The target is a NIPSNAP family containing protein from Pseudomonas, or possibly one domain of it: MITCHVRYVIDPYQISAFESYSRQWIEVVTRMGGEHHGYFLPAEGANNIAYCLFSFPSLADYENYRRKAEQDPECVELITQATEQRFIVSYERSFLRPVLE

The starting design is an 85-residue minibinder: SEAEADAGLSPEEKKAAKAQRKKMMPFLFKVGLRLIKGLFAQGHGSELGPYTPEELAAKFKESMKNMDDFAELNSKITRVARDIQ

Folding the sequences together gives this model.
């Protein structure tokens, strides 16, 4: 099991766009064989930091998910919208071994 | 590749998957042109190769003649965009 953790710096004037993006990626990851643990958007404190966590059985399964997503019309549109609208300023992505029990 | 995408499918499922990829190619082409434009506007064009935006768009159009060539180039463009998000 491998968990992908993403720390996002987002545009605080475009939180609604990032939230819509997040909801769609939860569905995409789930239908592509991943387990999504959620997106976590600003509430108190910093107004521009969000987090995302999801898991696959292995890095090989994660890479297969990436390849499927690159051919999926819904995913390609999501990636394109983020590129055009620029609601993600930067990110930091890490692959972690989960301890869940 | 198309063979990798279809691993484990029946002959009927492989035929249906191939037909769907051909059907979606015009849509994916239009979206990919938006990605090319966005990536160059953000200064990430060099990650796509030594091309101007116009040269890359022409290469992308030409790749539509072969589903594997199109899929490879579309995946490269999409991955560069994803890797900056």
């Amino acid at each position: 099991m491998i968990t992908c953790h993403v720390r996002y710096v987002i545009d605080p004037y475009q939180i609604s766009a990032f939230e819509s993006y997040s909801r769609q990626w939860i569905e995409v990851v789930t239908r592509m064989g991943g387990e999504h643990h959620g997106y976590f958007l600003p509430a108190e404190g910093a107004n521009n930091i969000a987090y995302c966590l999801f898991s696959f059985p292995s890095l090989a399964d994660y890479e297969n998910y990436r390849r499927k997503a690159e051919q999926d019309p819904e995913c390609v549109e999501l990636i394109t919208q983020a590129t055009e609208q620029r609601f993600i300023v930067s990110y930091e992505r890490s692959f972690l071994r989960p301890v869940l029990e | 590749s198309e063979a990798e995408a279809d691993a484990g499918l029946s002959p009927e499922e492989k035929k249906a998957a191939k037909a769907q990829r051909k059907k979606m190619m015009p849509f994916l082409f239009k979206v990919g042109l938006r990605l090319i434009k966005g990536l160059f506007a953000q200064g990430h064009g060099s990650e796509l190769g030594p091309y101007t935006p116009e040269e890359l768009a022409a290469k992308f159009k030409e790749s539509m003649k072969n589903m594997d060539d199109f899929a490879e180039l579309n995946s490269k463009i999409t991955r560069v965009a994803r890797d900056i998000q």

The site is largely helical. Target residues P73, V76 and I79 offer nonpolar surface, surrounded by the acidic E70, E77 and E84, the basic R66 and R86, and the polar Q71, T80 and T83. The binder meets it with helix 2, helix 5 and its C-terminal residue. All structures and binding effects described here are computed predictions, not measurements. Each step mutates the parent sequence, meaning the best design up to that point.

## Step 1: Positions 42 and 81

Together, Q42→A and A81→V are predicted to impair binding. In helix 2, binder Q42 hydrogen-bonds to the backbone of target T83 and rests against R86, while binder A81 in helix 5 only grazes target I79 and T83. Alanine cannot make that hydrogen bond, and valine may crowd its neighbours, but the variant cannot be placed reliably and either mutation could be responsible.

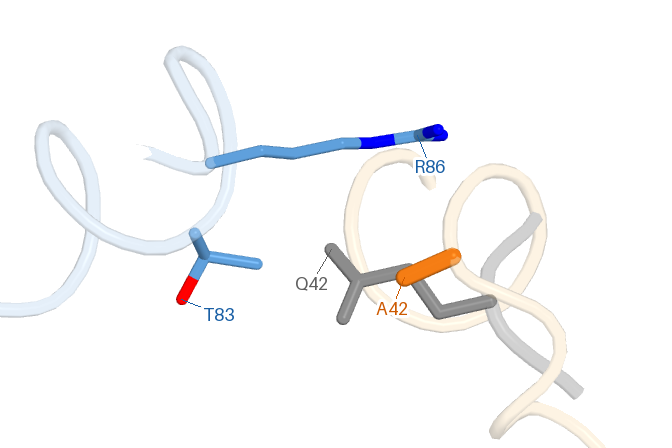
Q42→A beside target T83 and R86, with the old side chain gray, the new one orange and target residues blue. Throughout, dashed lines are the polar contacts of just the one model drawn; the discussion ignores those that don't recur across predictions.

## Step 2: Positions 34 and 75

The variant with R34→H and S75→H comes out behind in the prediction. Binder R34 in helix 2 forms salt bridges with target E77 and E84, whereas binder S75 in helix 5 scarcely reaches target E70 and Q71. A shorter, mostly uncharged histidine probably cannot sustain those bridges, although the variant's position is uncertain and the mutations are not separated.

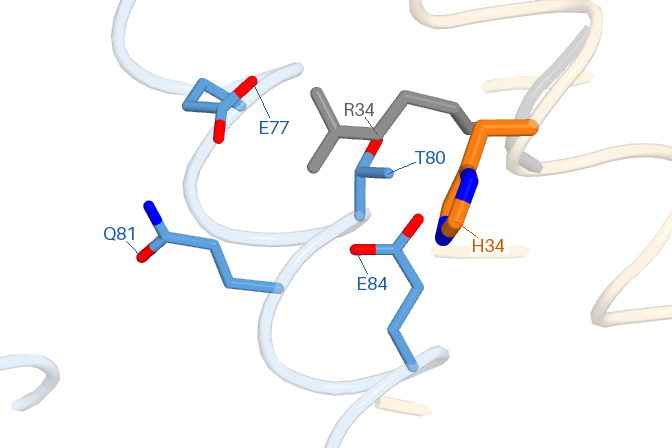
R34→H, with the variant laid onto the parent's pose, near target E77, T80, Q81 and E84.

## Step 3: Position 24

M24→I is predicted to be neutral. This helix 2 residue lies against target P73 as either methionine or isoleucine, so the contact seems to tolerate branching. Neutral variants, like deleterious ones, are not carried forward.

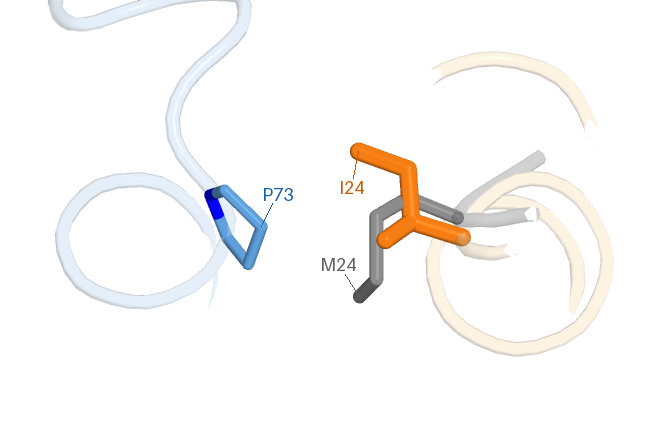
M24→I next to target P73.

## Step 4: Position 74

With N74→D, predicted affinity decreases. Binder N74 in helix 5 sits at the fringe of target E70 and Q71. Aspartate keeps the shape but adds a negative charge, so repulsion from E70 is plausible, though there is no dependable model of this complex.

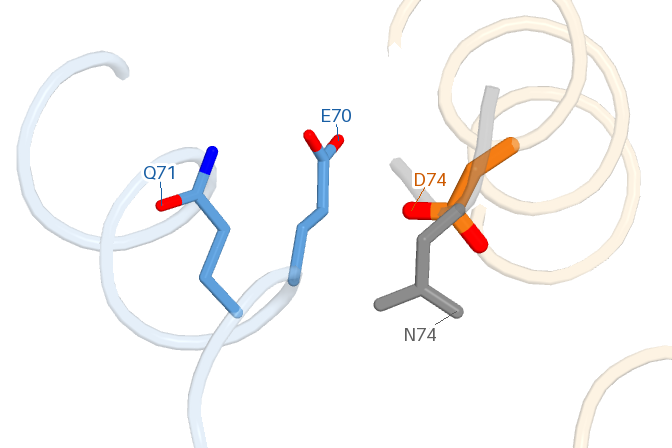
N74→D beside target E70 and Q71.

## Step 5: Position 71

A71→E leaves predicted affinity about the same. This helix 5 residue hydrogen-bonds to target Q71 through its backbone, which glutamate does too. The longer side chain adds packing against Q71, while binder Q85 loses its backbone hydrogen bond to target R93.

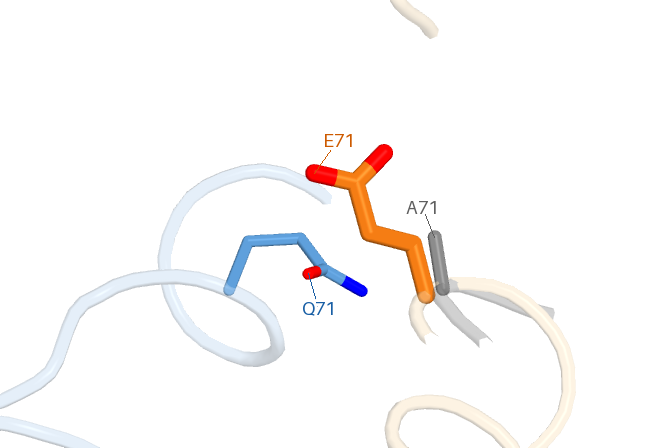
A71→E alongside target Q71.

## Step 6: Position 24

The mutation M24→W comes out level in the prediction. Tryptophan covers target P73 as methionine does, and binder Q85 gives up a hydrogen bond to target Y21. The large ring finds no additional partner, which may explain why its bulk brings no advantage.

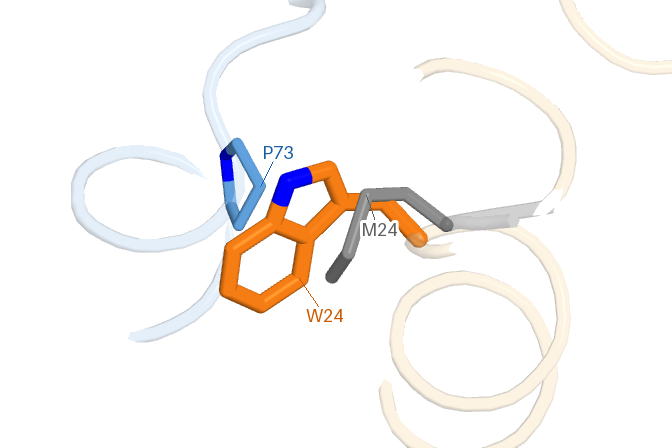
M24→W next to target P73.

## Step 7: Positions 24 and 78

Combining M24→N with T78→V is predicted to improve binding greatly. Binder N24 still touches target P73. In helix 5, V78 retains threonine's contacts with target E70 and I79 and also reaches V76. Nearby, binder N74 gains a hydrogen bond to the backbone of target E70, and binder R79 loses both a salt bridge to target E63 and an unfavorable approach to R66.

Valine replaces threonine's hydroxyl with a methyl group, which should suit the nonpolar V76 and I79 of the target. That is a reasonable explanation, but neither mutation is tested alone. The double variant becomes the parent sequence.

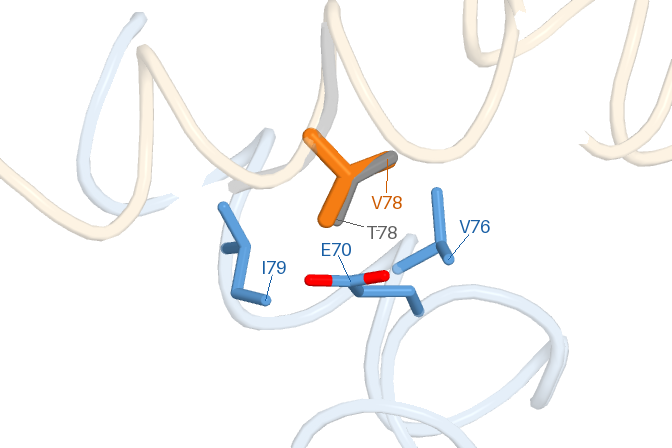
T78→V among target E70, V76 and I79.

## Step 8: Position 34

R34→Y is predicted to be strongly deleterious. Tyrosine preserves the packing against target T80 and E84 and hydrogen-bonds to E84, but arginine's salt bridges to E77 and E84 disappear. Binder Q85 also loses its packing with target I79. The result suggests that bulk and a hydroxyl cannot replace positive charge at this acidic patch.

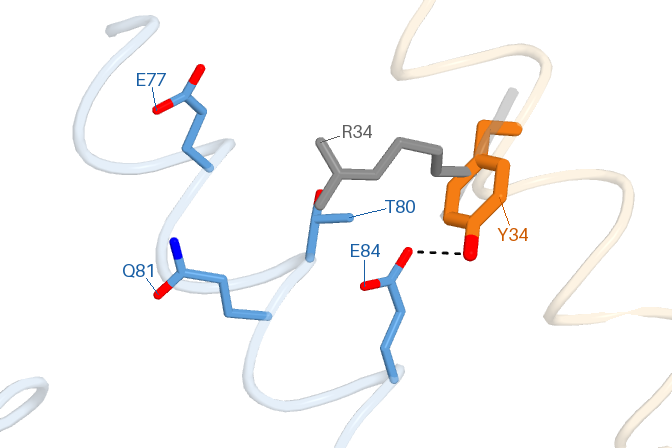
R34→Y facing target E77, T80, Q81 and E84.

## Step 9: Position 31

Predicted affinity increases with V31→Q. In helix 2, valine touches target V76 and T80, whereas glutamine keeps only V76. The gains appear elsewhere: binder L28 meets target Q71, binder L35 meets target I79, and binder N74 hydrogen-bonds to target Q71. Glutamine's own contacts do not explain the result, which may reflect a resettling of the interface. Q31 joins the parent sequence.

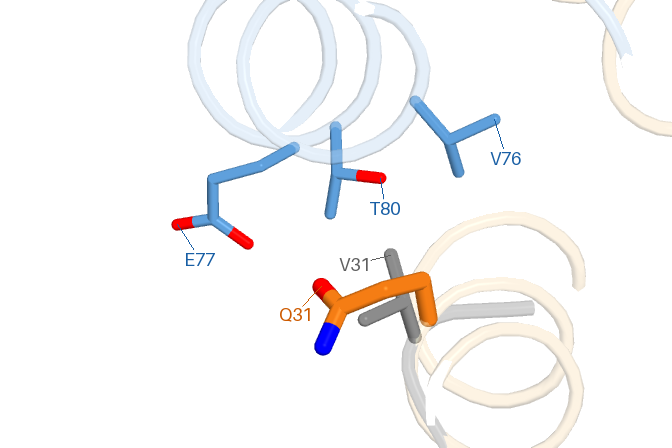
V31→Q near target V76, E77 and T80.

## Step 10: Position 27

F27→M makes no clear difference to predicted binding. Either side chain leans from helix 2 onto target P73. Binder L28 and Q31 gain contacts with that proline, but binder A71 and N74 lose hydrogen bonds to target Q71, so the changes may offset each other.

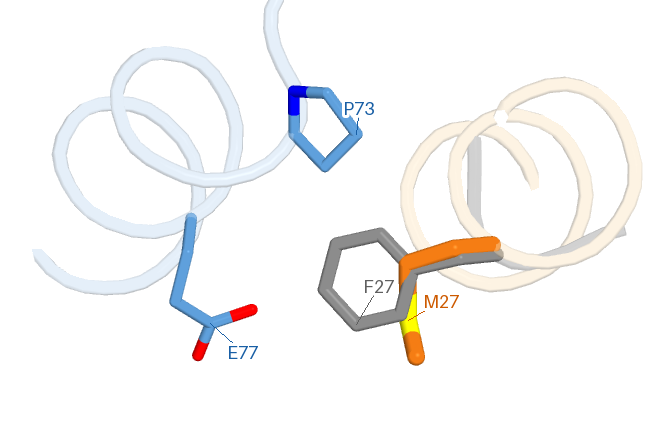
F27→M beside target P73 and E77.

## Step 11: Positions 42 and 82

With Q42→G and R82→L, the design is predicted to bind much more weakly. Glycine loses the hydrogen bond to the backbone of target T83 and most of the contact with R86, and it may also destabilize helix 2. In helix 5, leucine stays against target W25 and I79 and removes a like charge near R66, but forfeits arginine's hydrogen bond to Y65. Either mutation, or both, could account for the decline.

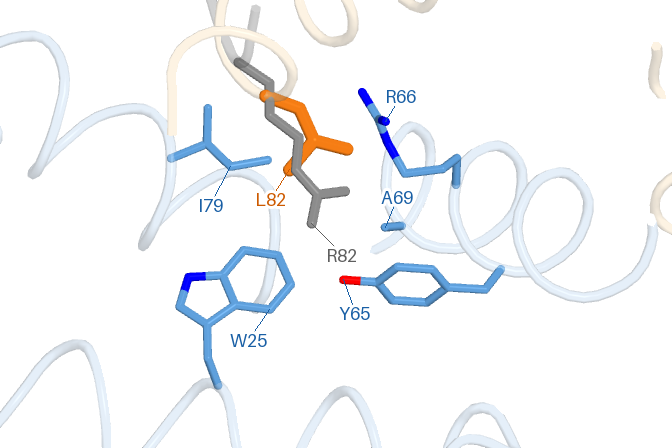
R82→L among target W25, Y65, R66, A69 and I79.

## Step 12: Positions 27 and 38

The pair F27→I and G38→A comes out ahead in the prediction. Isoleucine maintains the contact with target P73. Further along helix 2, glycine hardly reaches target T83, whereas alanine settles against target E84. Binder Q31 now hydrogen-bonds to target E77 and the backbone of P73, although binder L35 and R82 lose packing with target I79 and W25, respectively.

Alanine may steady the helix, and the smaller isoleucine may leave room for Q31, but their contributions cannot be separated. Both enter the parent sequence.

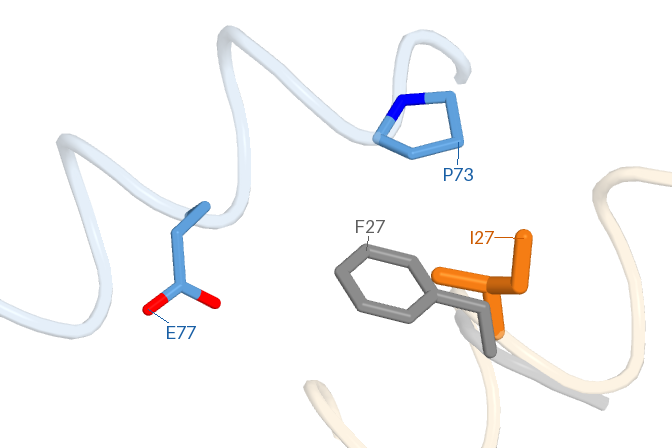
F27→I beside target P73 and E77.

## Step 13: Position 71

A71→S is predicted to be neutral. The binder's backbone hydrogen bond to target Q71 persists and the hydroxyl adds no contact, consistent with a position where the side chain matters little.

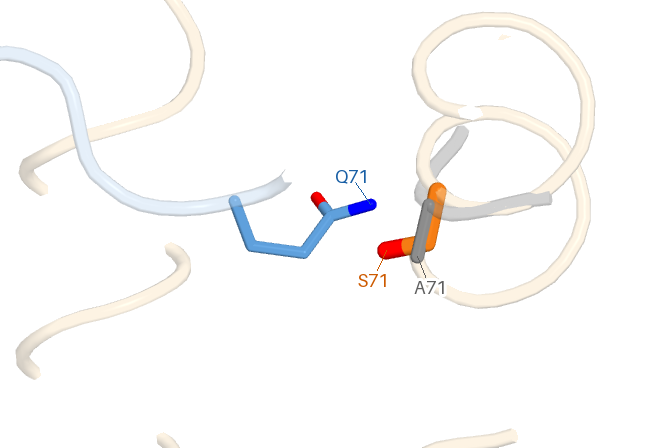
A71→S alongside target Q71.

## Step 14: Position 28

After L28→T, predicted affinity decreases. Leucine extends from helix 2 across target Q71, P73 and V76, while threonine reaches only P73. Binder I27 also leaves that proline, and binder A71 and N74 lose hydrogen bonds to target Q71 and E70, respectively. A short, polar side chain apparently covers this surface too poorly to support the neighbouring contacts.

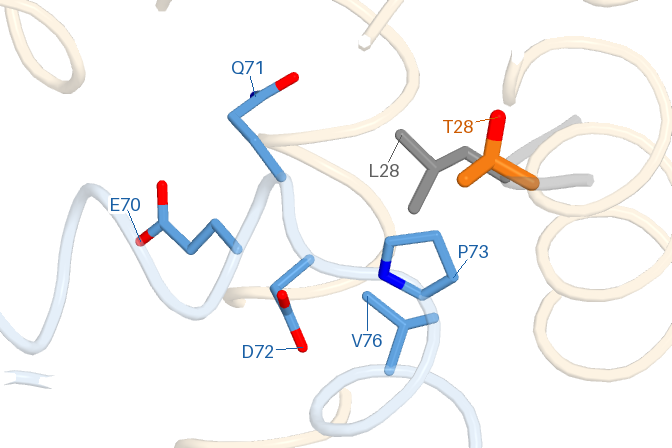
L28→T near target E70, Q71, D72, P73 and V76.

## Step 15: Positions 24 and 75

Introducing N24→D and S75→T leaves predicted binding essentially unchanged. Aspartate remains against target P73. Binder S75 hydrogen-bonds to target E70 and Q71 in the parent sequence; threonine keeps only the bond to Q71, and binder N74 loses its own bond to that residue. This polar network seems to have some slack.

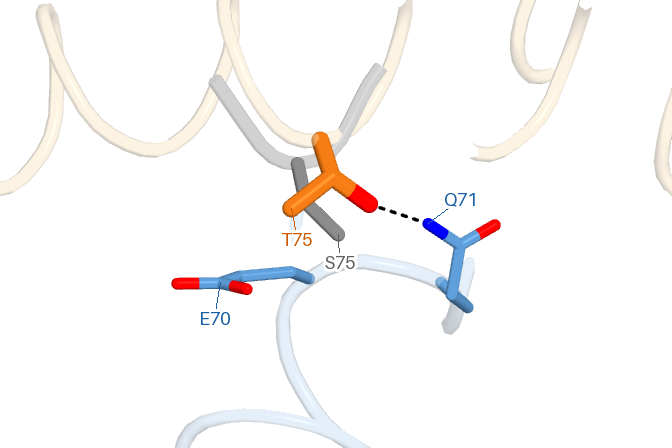
S75→T beside target E70 and Q71.

## Step 16: Positions 24 and 83

N24→D paired with D83→N comes out even in the prediction. Position 24 again keeps its contact with target P73. In helix 5, binder D83 forms a salt bridge with target R66 and a backbone hydrogen bond to Y91, whereas asparagine only brushes them. Binder Q31 gains packing with target P73, but the contacts do not readily explain why the losses cost so little.

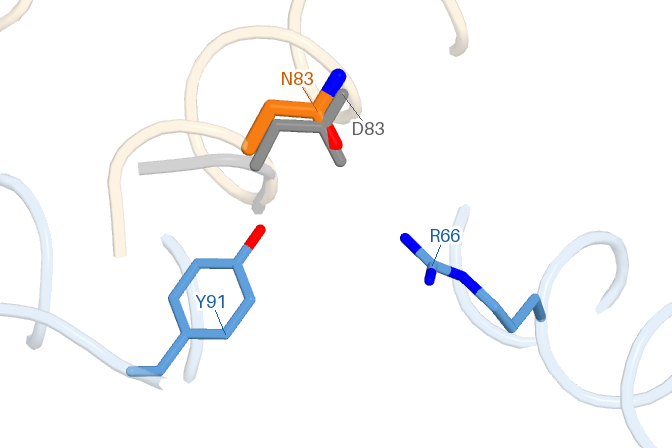
D83→N near target R66 and Y91.

## Step 17: Position 71

Predicted affinity holds steady with A71→R. Arginine retains the backbone hydrogen bond to target Q71 and lies against that residue, while binder N74 loses its bond to it. Small, acidic and basic side chains all fare alike here, as expected if the backbone supplies the useful contact.

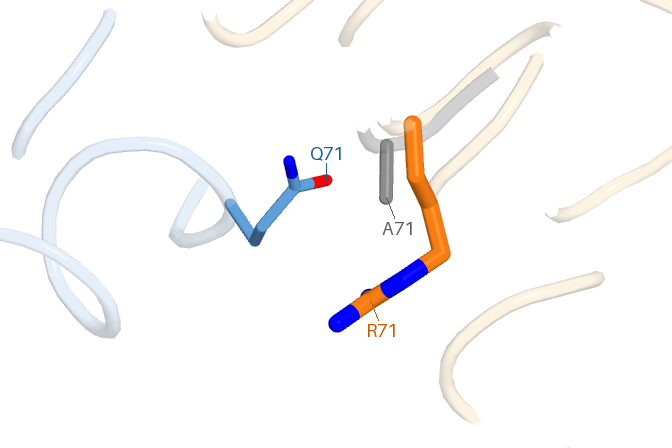
A71→R alongside target Q71.

## Step 18: Positions 34 and 74

R34→N together with N74→Y is predicted to impair binding severely. Asparagine lacks the reach and charge with which binder R34 bridges target E77 and E84. A bulky tyrosine may also disrupt the hydrogen bonds from binder N74 to target Q71 and the backbone of E70. Both explanations are inferred from the parent, since the variant adopts no reliable arrangement on the target.

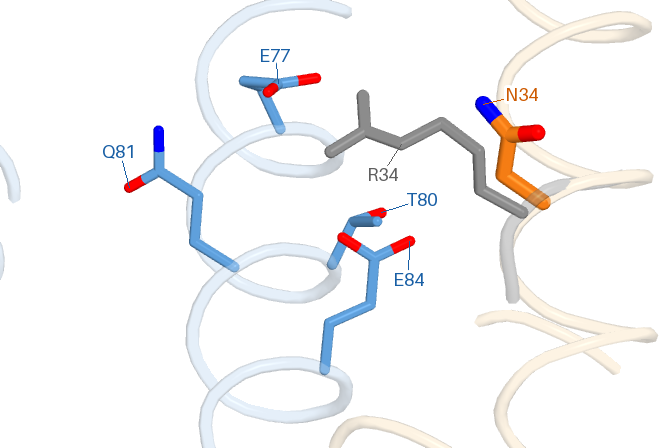
R34→N with target E77, T80, Q81 and E84.

## Step 19: Positions 7 and 35

The combination of A7→E and L35→I is predicted to be neutral. Binder position 7 lies in a loop and makes no lasting target contact in either form. In helix 2, isoleucine keeps leucine's contact with target T80 but loses T83, which binder A38 now touches, perhaps in compensation.

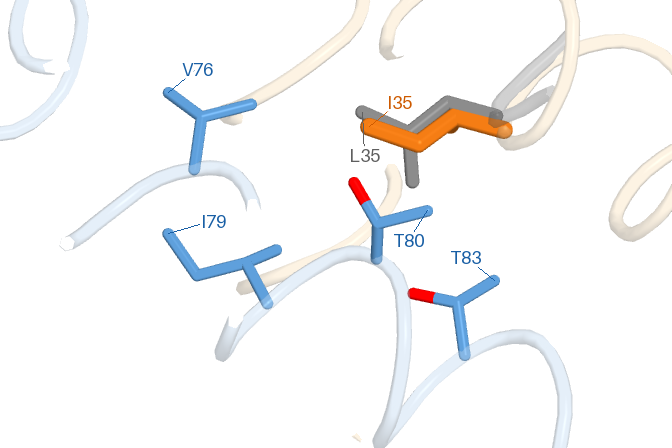
L35→I near target V76, I79, T80 and T83.

## The resulting design

The best design is the parent sequence from step 12, which carries M24→N, F27→I, V31→Q, G38→A and T78→V. It is predicted to bind far more tightly than the start, and its interface is modelled with confidence.

Its sequence is: SEAEADAGLSPEEKKAAKAQRKKNMPILFKQGLRLIKALFAQGHGSELGPYTPEELAAKFKESMKNMDDFAELNSKIVRVARDIQ

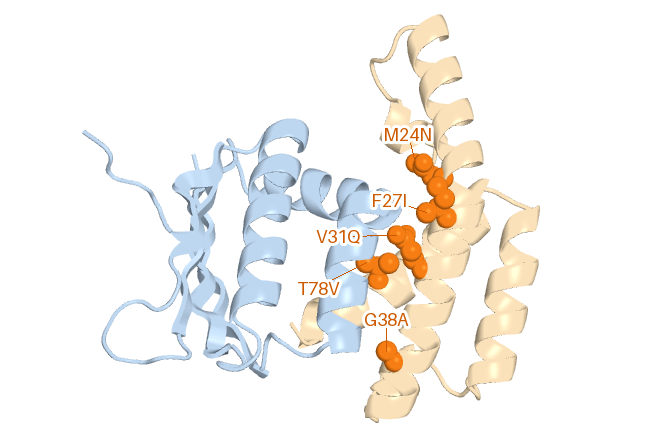
The whole final complex, with the target pale blue, the binder pale orange and side chains that differ from the start as orange spheres.

The predictions favor a binder that covers the target's nonpolar surface and complements the acids around it. The clearest preference is for arginine at binder position 34, facing target E77 and E84: every variant that replaces it falls behind. Leucine at position 28 is favored over threonine against target P73 and V76, and glutamine over valine at position 31, where it ultimately hydrogen-bonds to target P73 and E77. Compact nonpolar residues at binder positions 78, 27 and 38 accompany predicted gains, though each is tested only in a pair.

The predictions also favor keeping the binder's hydrogen-bonding N74 and, on the less direct evidence of paired mutations, Q42 and R82. Binder positions 24 and 71 accept varied side chains. The changes to avoid are removing the positive charge at 34, putting a short polar residue at 28, placing an acid at 74 beside target E70 and, probably, trimming away the side chain at 42.